Target, a bacterial DUF2314 domain-containing protein: MKRVLLLVVGIAMFMGTGCSRSADKEADNFKQVQTEDQAMSAAITKAKESSADFVRAFHEQQPGTKDFYVKKPYPTPSKNNEHMWIEVAAERNGVISGVIANIAEETSEVKLGDAVTVKVDEISDWRYLNGNKLVGGYTIRYFVDKMSPQEKAEFLKKAGFKI

Starting design, an 83-residue minibinder: SRKEELEEKIKEFRKGIEEALKAKDKDKAIEKLMVKALAVVWEFFNEEDVEELFKALKKVKDPEDILKKILEFMEENKETLEG

The site lies mostly on the target's strands, where nonpolar Ala89, Val99 and Ala115 sit alongside charged Glu87 and Arg92, and extends to a loop carrying Glu109 and Lys111. The binder meets it with helices 2 and 3 and nearby loops. All complexes here are computed models, so every outcome is a prediction rather than a measurement.

## Trial 1: A39D

Q: Does the A39D variant hold on to the target more tightly?

A: Seemingly not; its predicted grip loosens greatly. On binder helix 2, Ala39 rests against target Ala89, and with aspartate no reliable pose emerges. A charge probably fares badly against this nonpolar spot.

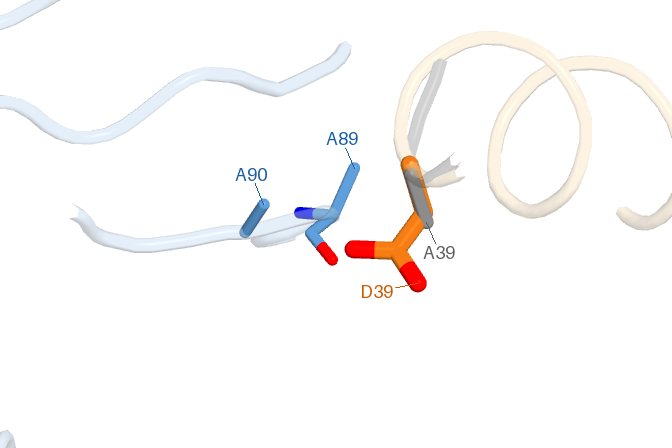
A39D overlaid on the earlier pose near target Ala89 and Ala90, with the old side chain gray, the new one orange and target residues blue. The close-ups each come from a single predicted structure, whose polar contacts are dashed; the discussion ignores those that don't recur across predictions.

## Trial 2: W42A and L57F

Q: Do W42A and L57F disrupt the binder's association with the target?

A: Yes, modelled association is severely disrupted. Binder Trp42, on helix 2, covers target Ala90, Arg92, Val95, Ser97 and Thr117, while Leu57 on helix 3 only grazes target Ala115. The variant cannot be placed with confidence, and neither swap can be blamed alone.

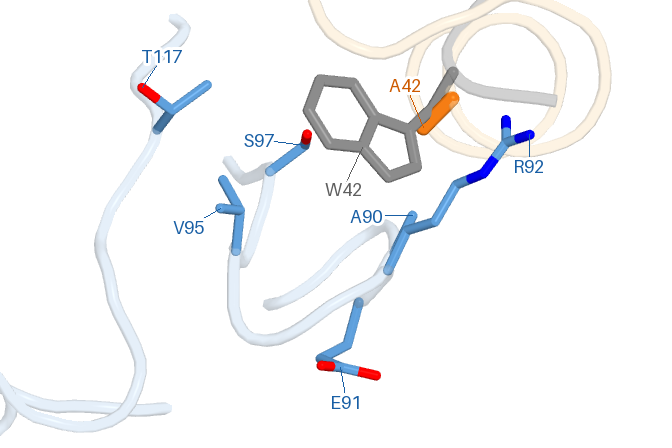
W42A beside target Ala90, Arg92, Val95, Ser97 and Thr117.

## Trial 3: L38A

Q: If we make L38A, do we lose affinity?

A: Yes, predicted affinity falls steeply. Leu38 on binder helix 2 lies against target Gly98 and Ala115, and the alanine variant finds no convincing pose. Such small target residues probably need a longer side chain to reach them.

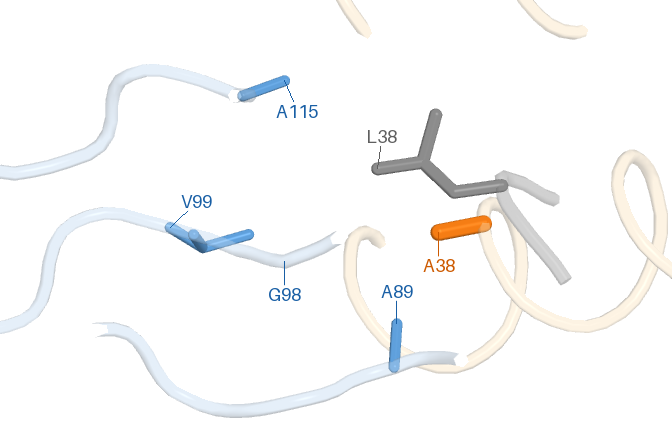
L38A near target Gly98 and Ala115.

## Trial 4: W42V

Q: Does the W42V variant grip the target more tightly?

A: Seemingly yes; predicted binding improves, and it becomes the current lead. Of the tryptophan's broad contacts, valine keeps only target Ala90. A compact nonpolar group may fit more easily, though the contacts do not explain the gain.

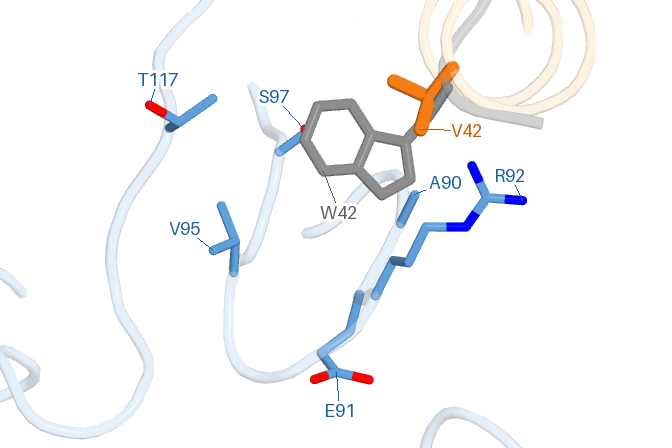
W42V among target Ala90, Arg92, Val95, Ser97 and Thr117.

## Trial 5: A39Y

Q: Does A39Y disrupt the current lead's association with the target?

A: Yes, computed association suffers badly. Tyrosine touches target Ala89, as alanine does, but gains no other partner. Together with the aspartate result, this suggests a position suited to something small and nonpolar.

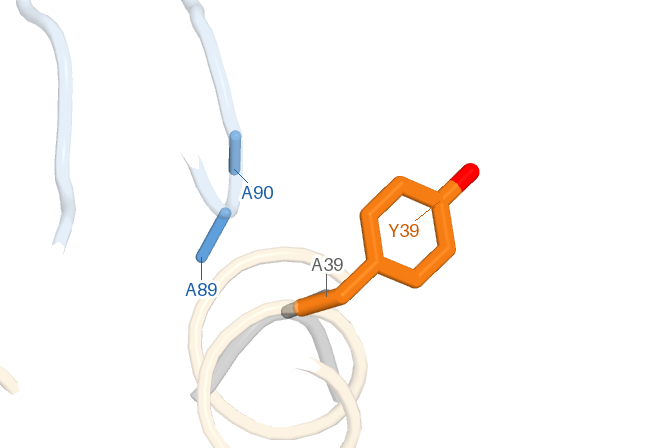
A39Y next to target Ala89 and Ala90.

## Trial 6: K61Y

Q: If we make K61Y, do we lose affinity?

A: Yes, expected affinity drops sharply. Lys61, in a binder loop, hardly reaches target Lys111, whereas tyrosine lies against it. Binder Glu31 also ceases to sit near the like charge of target Glu87. Both changes look helpful, so the contacts leave the loss unexplained.

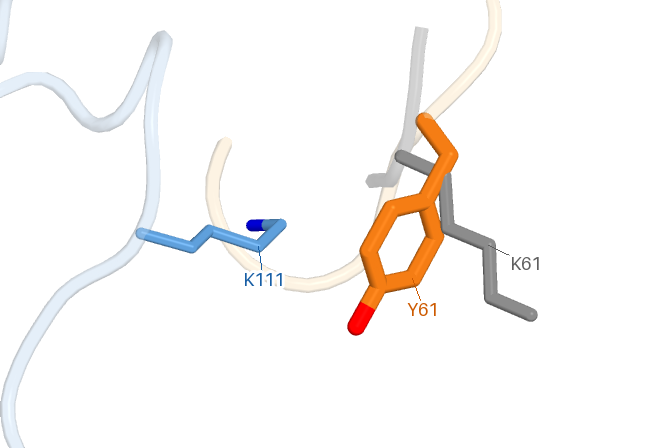
K61Y beside target Lys111.

## Trial 7: L38H

Q: Does the L38H variant hold the target more firmly?

A: Seemingly not; its modelled hold is far weaker. Binder Leu38 contacts target Ala115 in the current lead, and histidine leaves no dependable pose. Size alone appears insufficient: this patch probably calls for leucine's shape and nonpolar character.

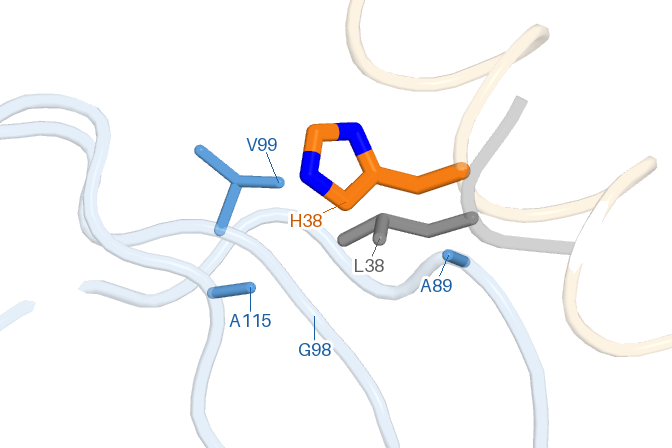
L38H facing target Ala89, Gly98, Val99 and Ala115.

## Trial 8: K32H and F54H

Q: Do K32H and F54H disrupt association?

A: Yes, predicted association weakens. On binder helix 2, Lys32 forms salt bridges with target Asp67 and Glu87, while histidine makes no lasting contact. On helix 3, Phe54 covers target Ser97, Ala115, Val116 and Thr117, while histidine keeps only Ala115. The pose shifts, parting binder Leu38 from target Ala115 and binder Lys58 from target Glu109. Lost charge pairing, lost packing or both could be responsible.

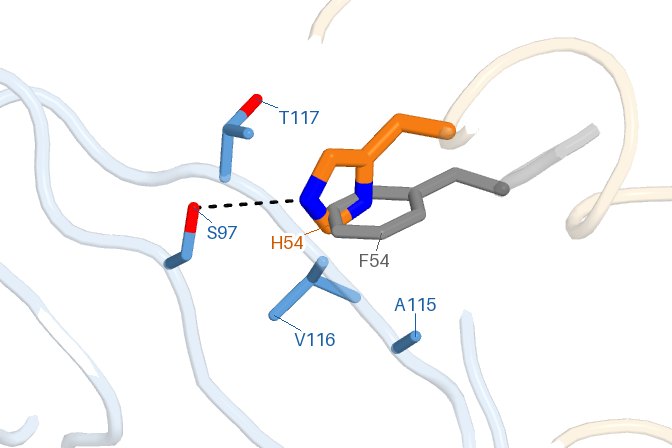
F54H against target Ser97, Ala115, Val116 and Thr117.

## Trial 9: V60D

Q: Does making V60D cost affinity?

A: Yes, computed affinity falls a long way. Binder loop residue Val60 makes a backbone hydrogen bond to target Lys111, and the aspartate variant has no trustworthy pose. Since that bond does not use the side chain, aspartate may act by unsettling the loop.

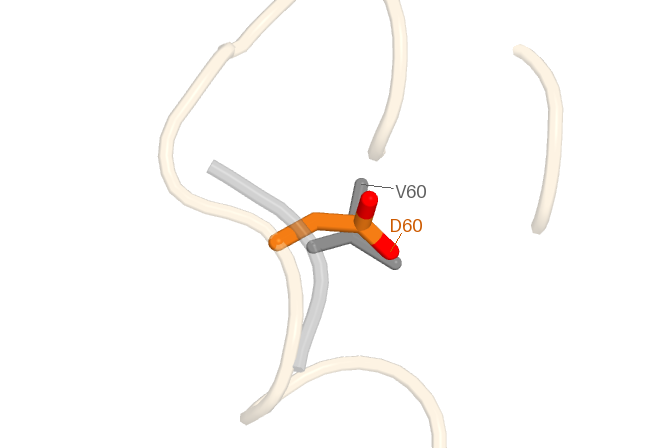
V60D, with no target residue close enough to draw.

## Trial 10: K58S

Q: Does the K58S variant hold on more tightly?

A: Seemingly not; its predicted grip stays similar, and the swap is not kept. Lys58 on binder helix 3 hydrogen-bonds with target Glu109 and Lys111, and serine loses both links. New hydrogen bonds, from binder Phe45 to target Arg92 and binder Glu47 to target Asn93, may compensate.

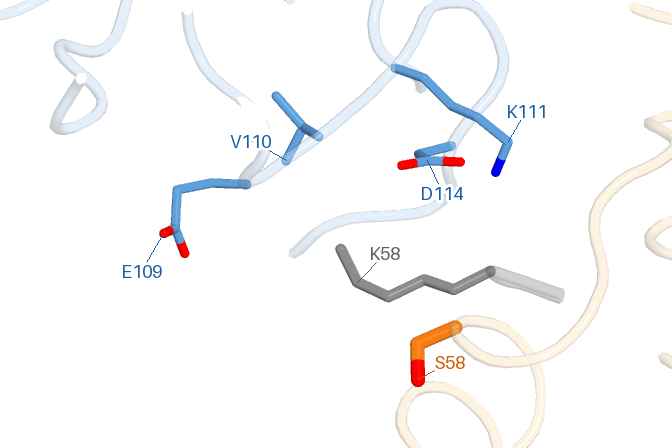
K58S near target Glu109, Val110, Lys111 and Asp114.

## Trial 11: V35K

Q: Does V35K disrupt the binder's association with the target?

A: Yes, modelled association is heavily disrupted. Val35 on binder helix 2 nestles against target Glu87, Ala89 and Val99, and lysine yields no clear pose. Burying a charge probably costs more than pairing with target Glu87 could repay.

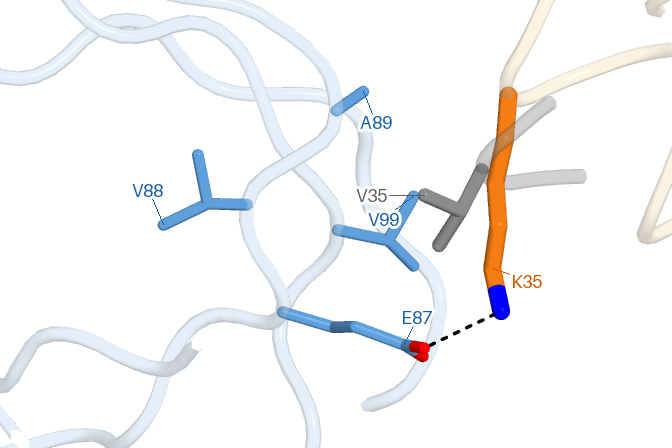
V35K facing target Glu87, Ala89 and Val99.

## Trial 12: L38E and K58E

Q: If we make L38E and K58E, do we lose affinity?

A: Yes, predicted affinity plunges, and the pose becomes uncertain. One glutamate replaces the leucine on target Ala115, and the other replaces the lysine bonded to target Glu109 and Lys111. Earlier trials make L38E the likelier cause, but this pair does not separate them.

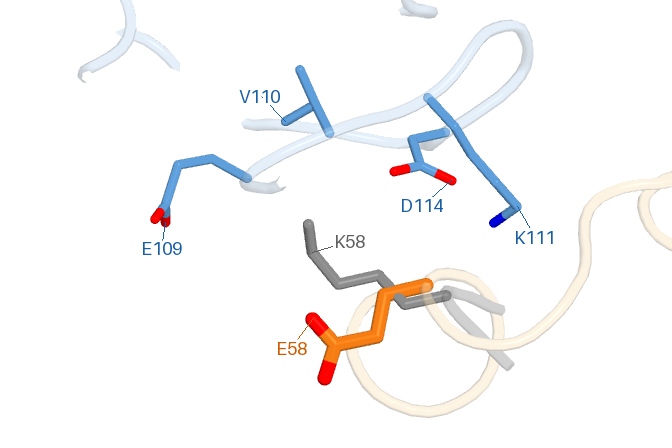
K58E overlaid on the earlier pose near target Glu109, Lys111 and Asp114.

## Trial 13: K61V

Q: Does the K61V variant hold on to the target more tightly?

A: Seemingly yes; its predicted grip is much tighter, and K61V joins W42V in the current lead. Lysine only brushes target Lys111, and valine has no stable target contact. Elsewhere, binder Met34 gains packing with target Ala115, and binder Phe45 gains a backbone hydrogen bond to target Arg92. The benefit seems indirect, perhaps because valine shapes the loop in a way lysine and tyrosine do not.

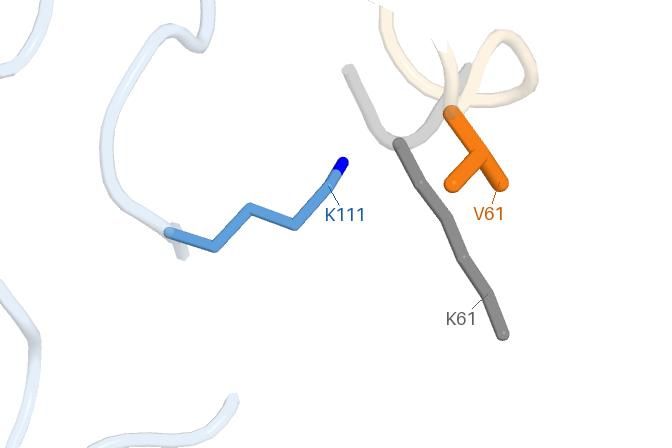
K61V beside target Lys111.

## Trial 14: E31Y and M34K

Q: Do E31Y and M34K disrupt association?

A: No, computed association is promoted, and both helix 2 swaps enter the current lead. Binder Glu31 sits near the like charge of target Glu87. Tyrosine instead lies across target Glu87, Val99, Ile100, Ala101 and Gly113, hydrogen-bonding to the backbone of Val99 and Ile100.

Binder Lys34 keeps methionine's contact with target Val99 but trades target Ala115 for a hydrogen bond to the Gly113 backbone. Binder Ala39 regains target Ala89, while binder Lys58 loses its bond to target Lys111. Reduced repulsion and broader packing plausibly help, though neither swap is tested alone.

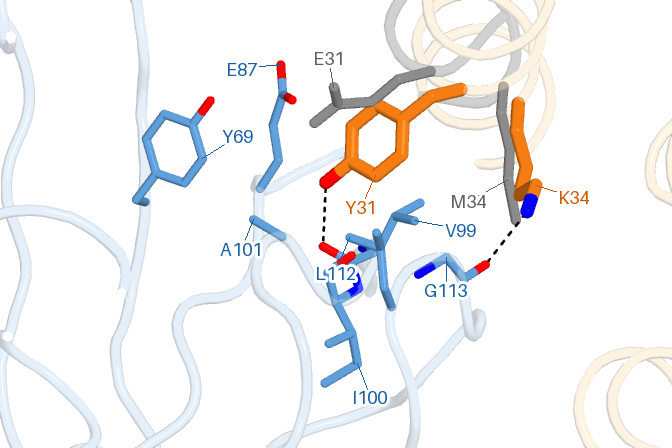
E31Y and M34K among target Glu87, Val99, Ile100, Ala101 and Gly113.

## Trial 15: V42W

Q: If we make V42W, do we lose affinity?

A: Yes, expected affinity falls, so valine stays. Binder Val42 now touches target Ala90 and Arg92. Tryptophan adds target Val95, Ser97 and Thr117, including a hydrogen bond to the Val95 backbone, but stops packing against Arg92 while keeping its backbone bond there. As in trial 4, the smaller residue does better for reasons the contacts leave unclear.

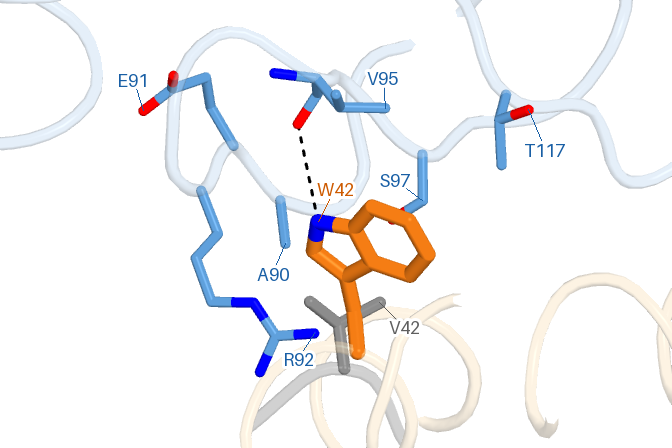
V42W beside target Ala90, Arg92, Val95, Ser97 and Thr117.

## Trial 16: Y31F

Q: Does the Y31F variant grip more tightly?

A: Seemingly not; its modelled grip stays similar, and tyrosine is retained. Phenylalanine still covers target Glu87, Val99, Ile100 and Ala101, but loses target Gly113 and the hydrogen bonds. The ring therefore seems to matter more than the hydroxyl.

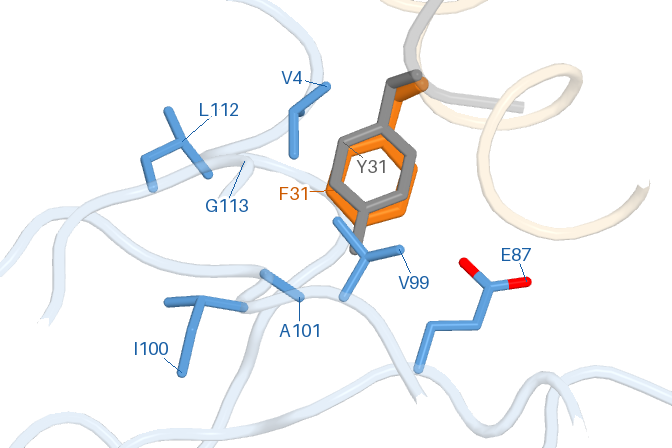
Y31F against target Glu87, Val99, Ile100 and Ala101.

## The best design

The best design carries E31Y, M34K, W42V and K61V. It is predicted to bind far better than the start, with a confidently modelled interface.

Its sequence: SRKEELEEKIKEFRKGIEEALKAKDKDKAIYKLKVKALAVVVEFFNEEDVEELFKALKKVVDPEDILKKILEFMEENKETLEG

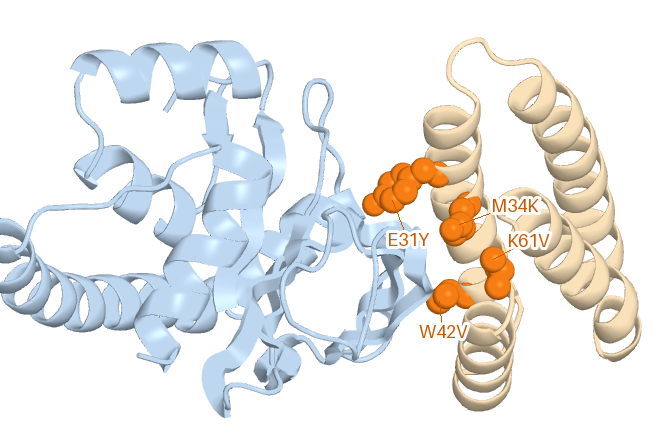
The whole final complex, with the target pale blue, the binder pale orange and side chains changed from the start as orange spheres.

## What this target wants

The predictions favor a nonpolar face on binder helix 2: Val35 against target Ala89 and Val99, Leu38 against target Ala115, small Ala39 against target Ala89, and valine rather than tryptophan at 42. Around it, they favor an aromatic ring at binder position 31 together with Lys34, and valine at loop position 61. Binder Lys32, paired with target Glu87, and binder Phe54, over target Ala115 to Thr117, look worth keeping, although they are only changed together. Binder position 58 tolerates serine.

The models argue against lysine at binder position 35, alanine or polar residues at 38, aspartate or tyrosine at 39, aspartate at 60 and tyrosine at 61. Extra contacts alone do not ensure better predicted binding.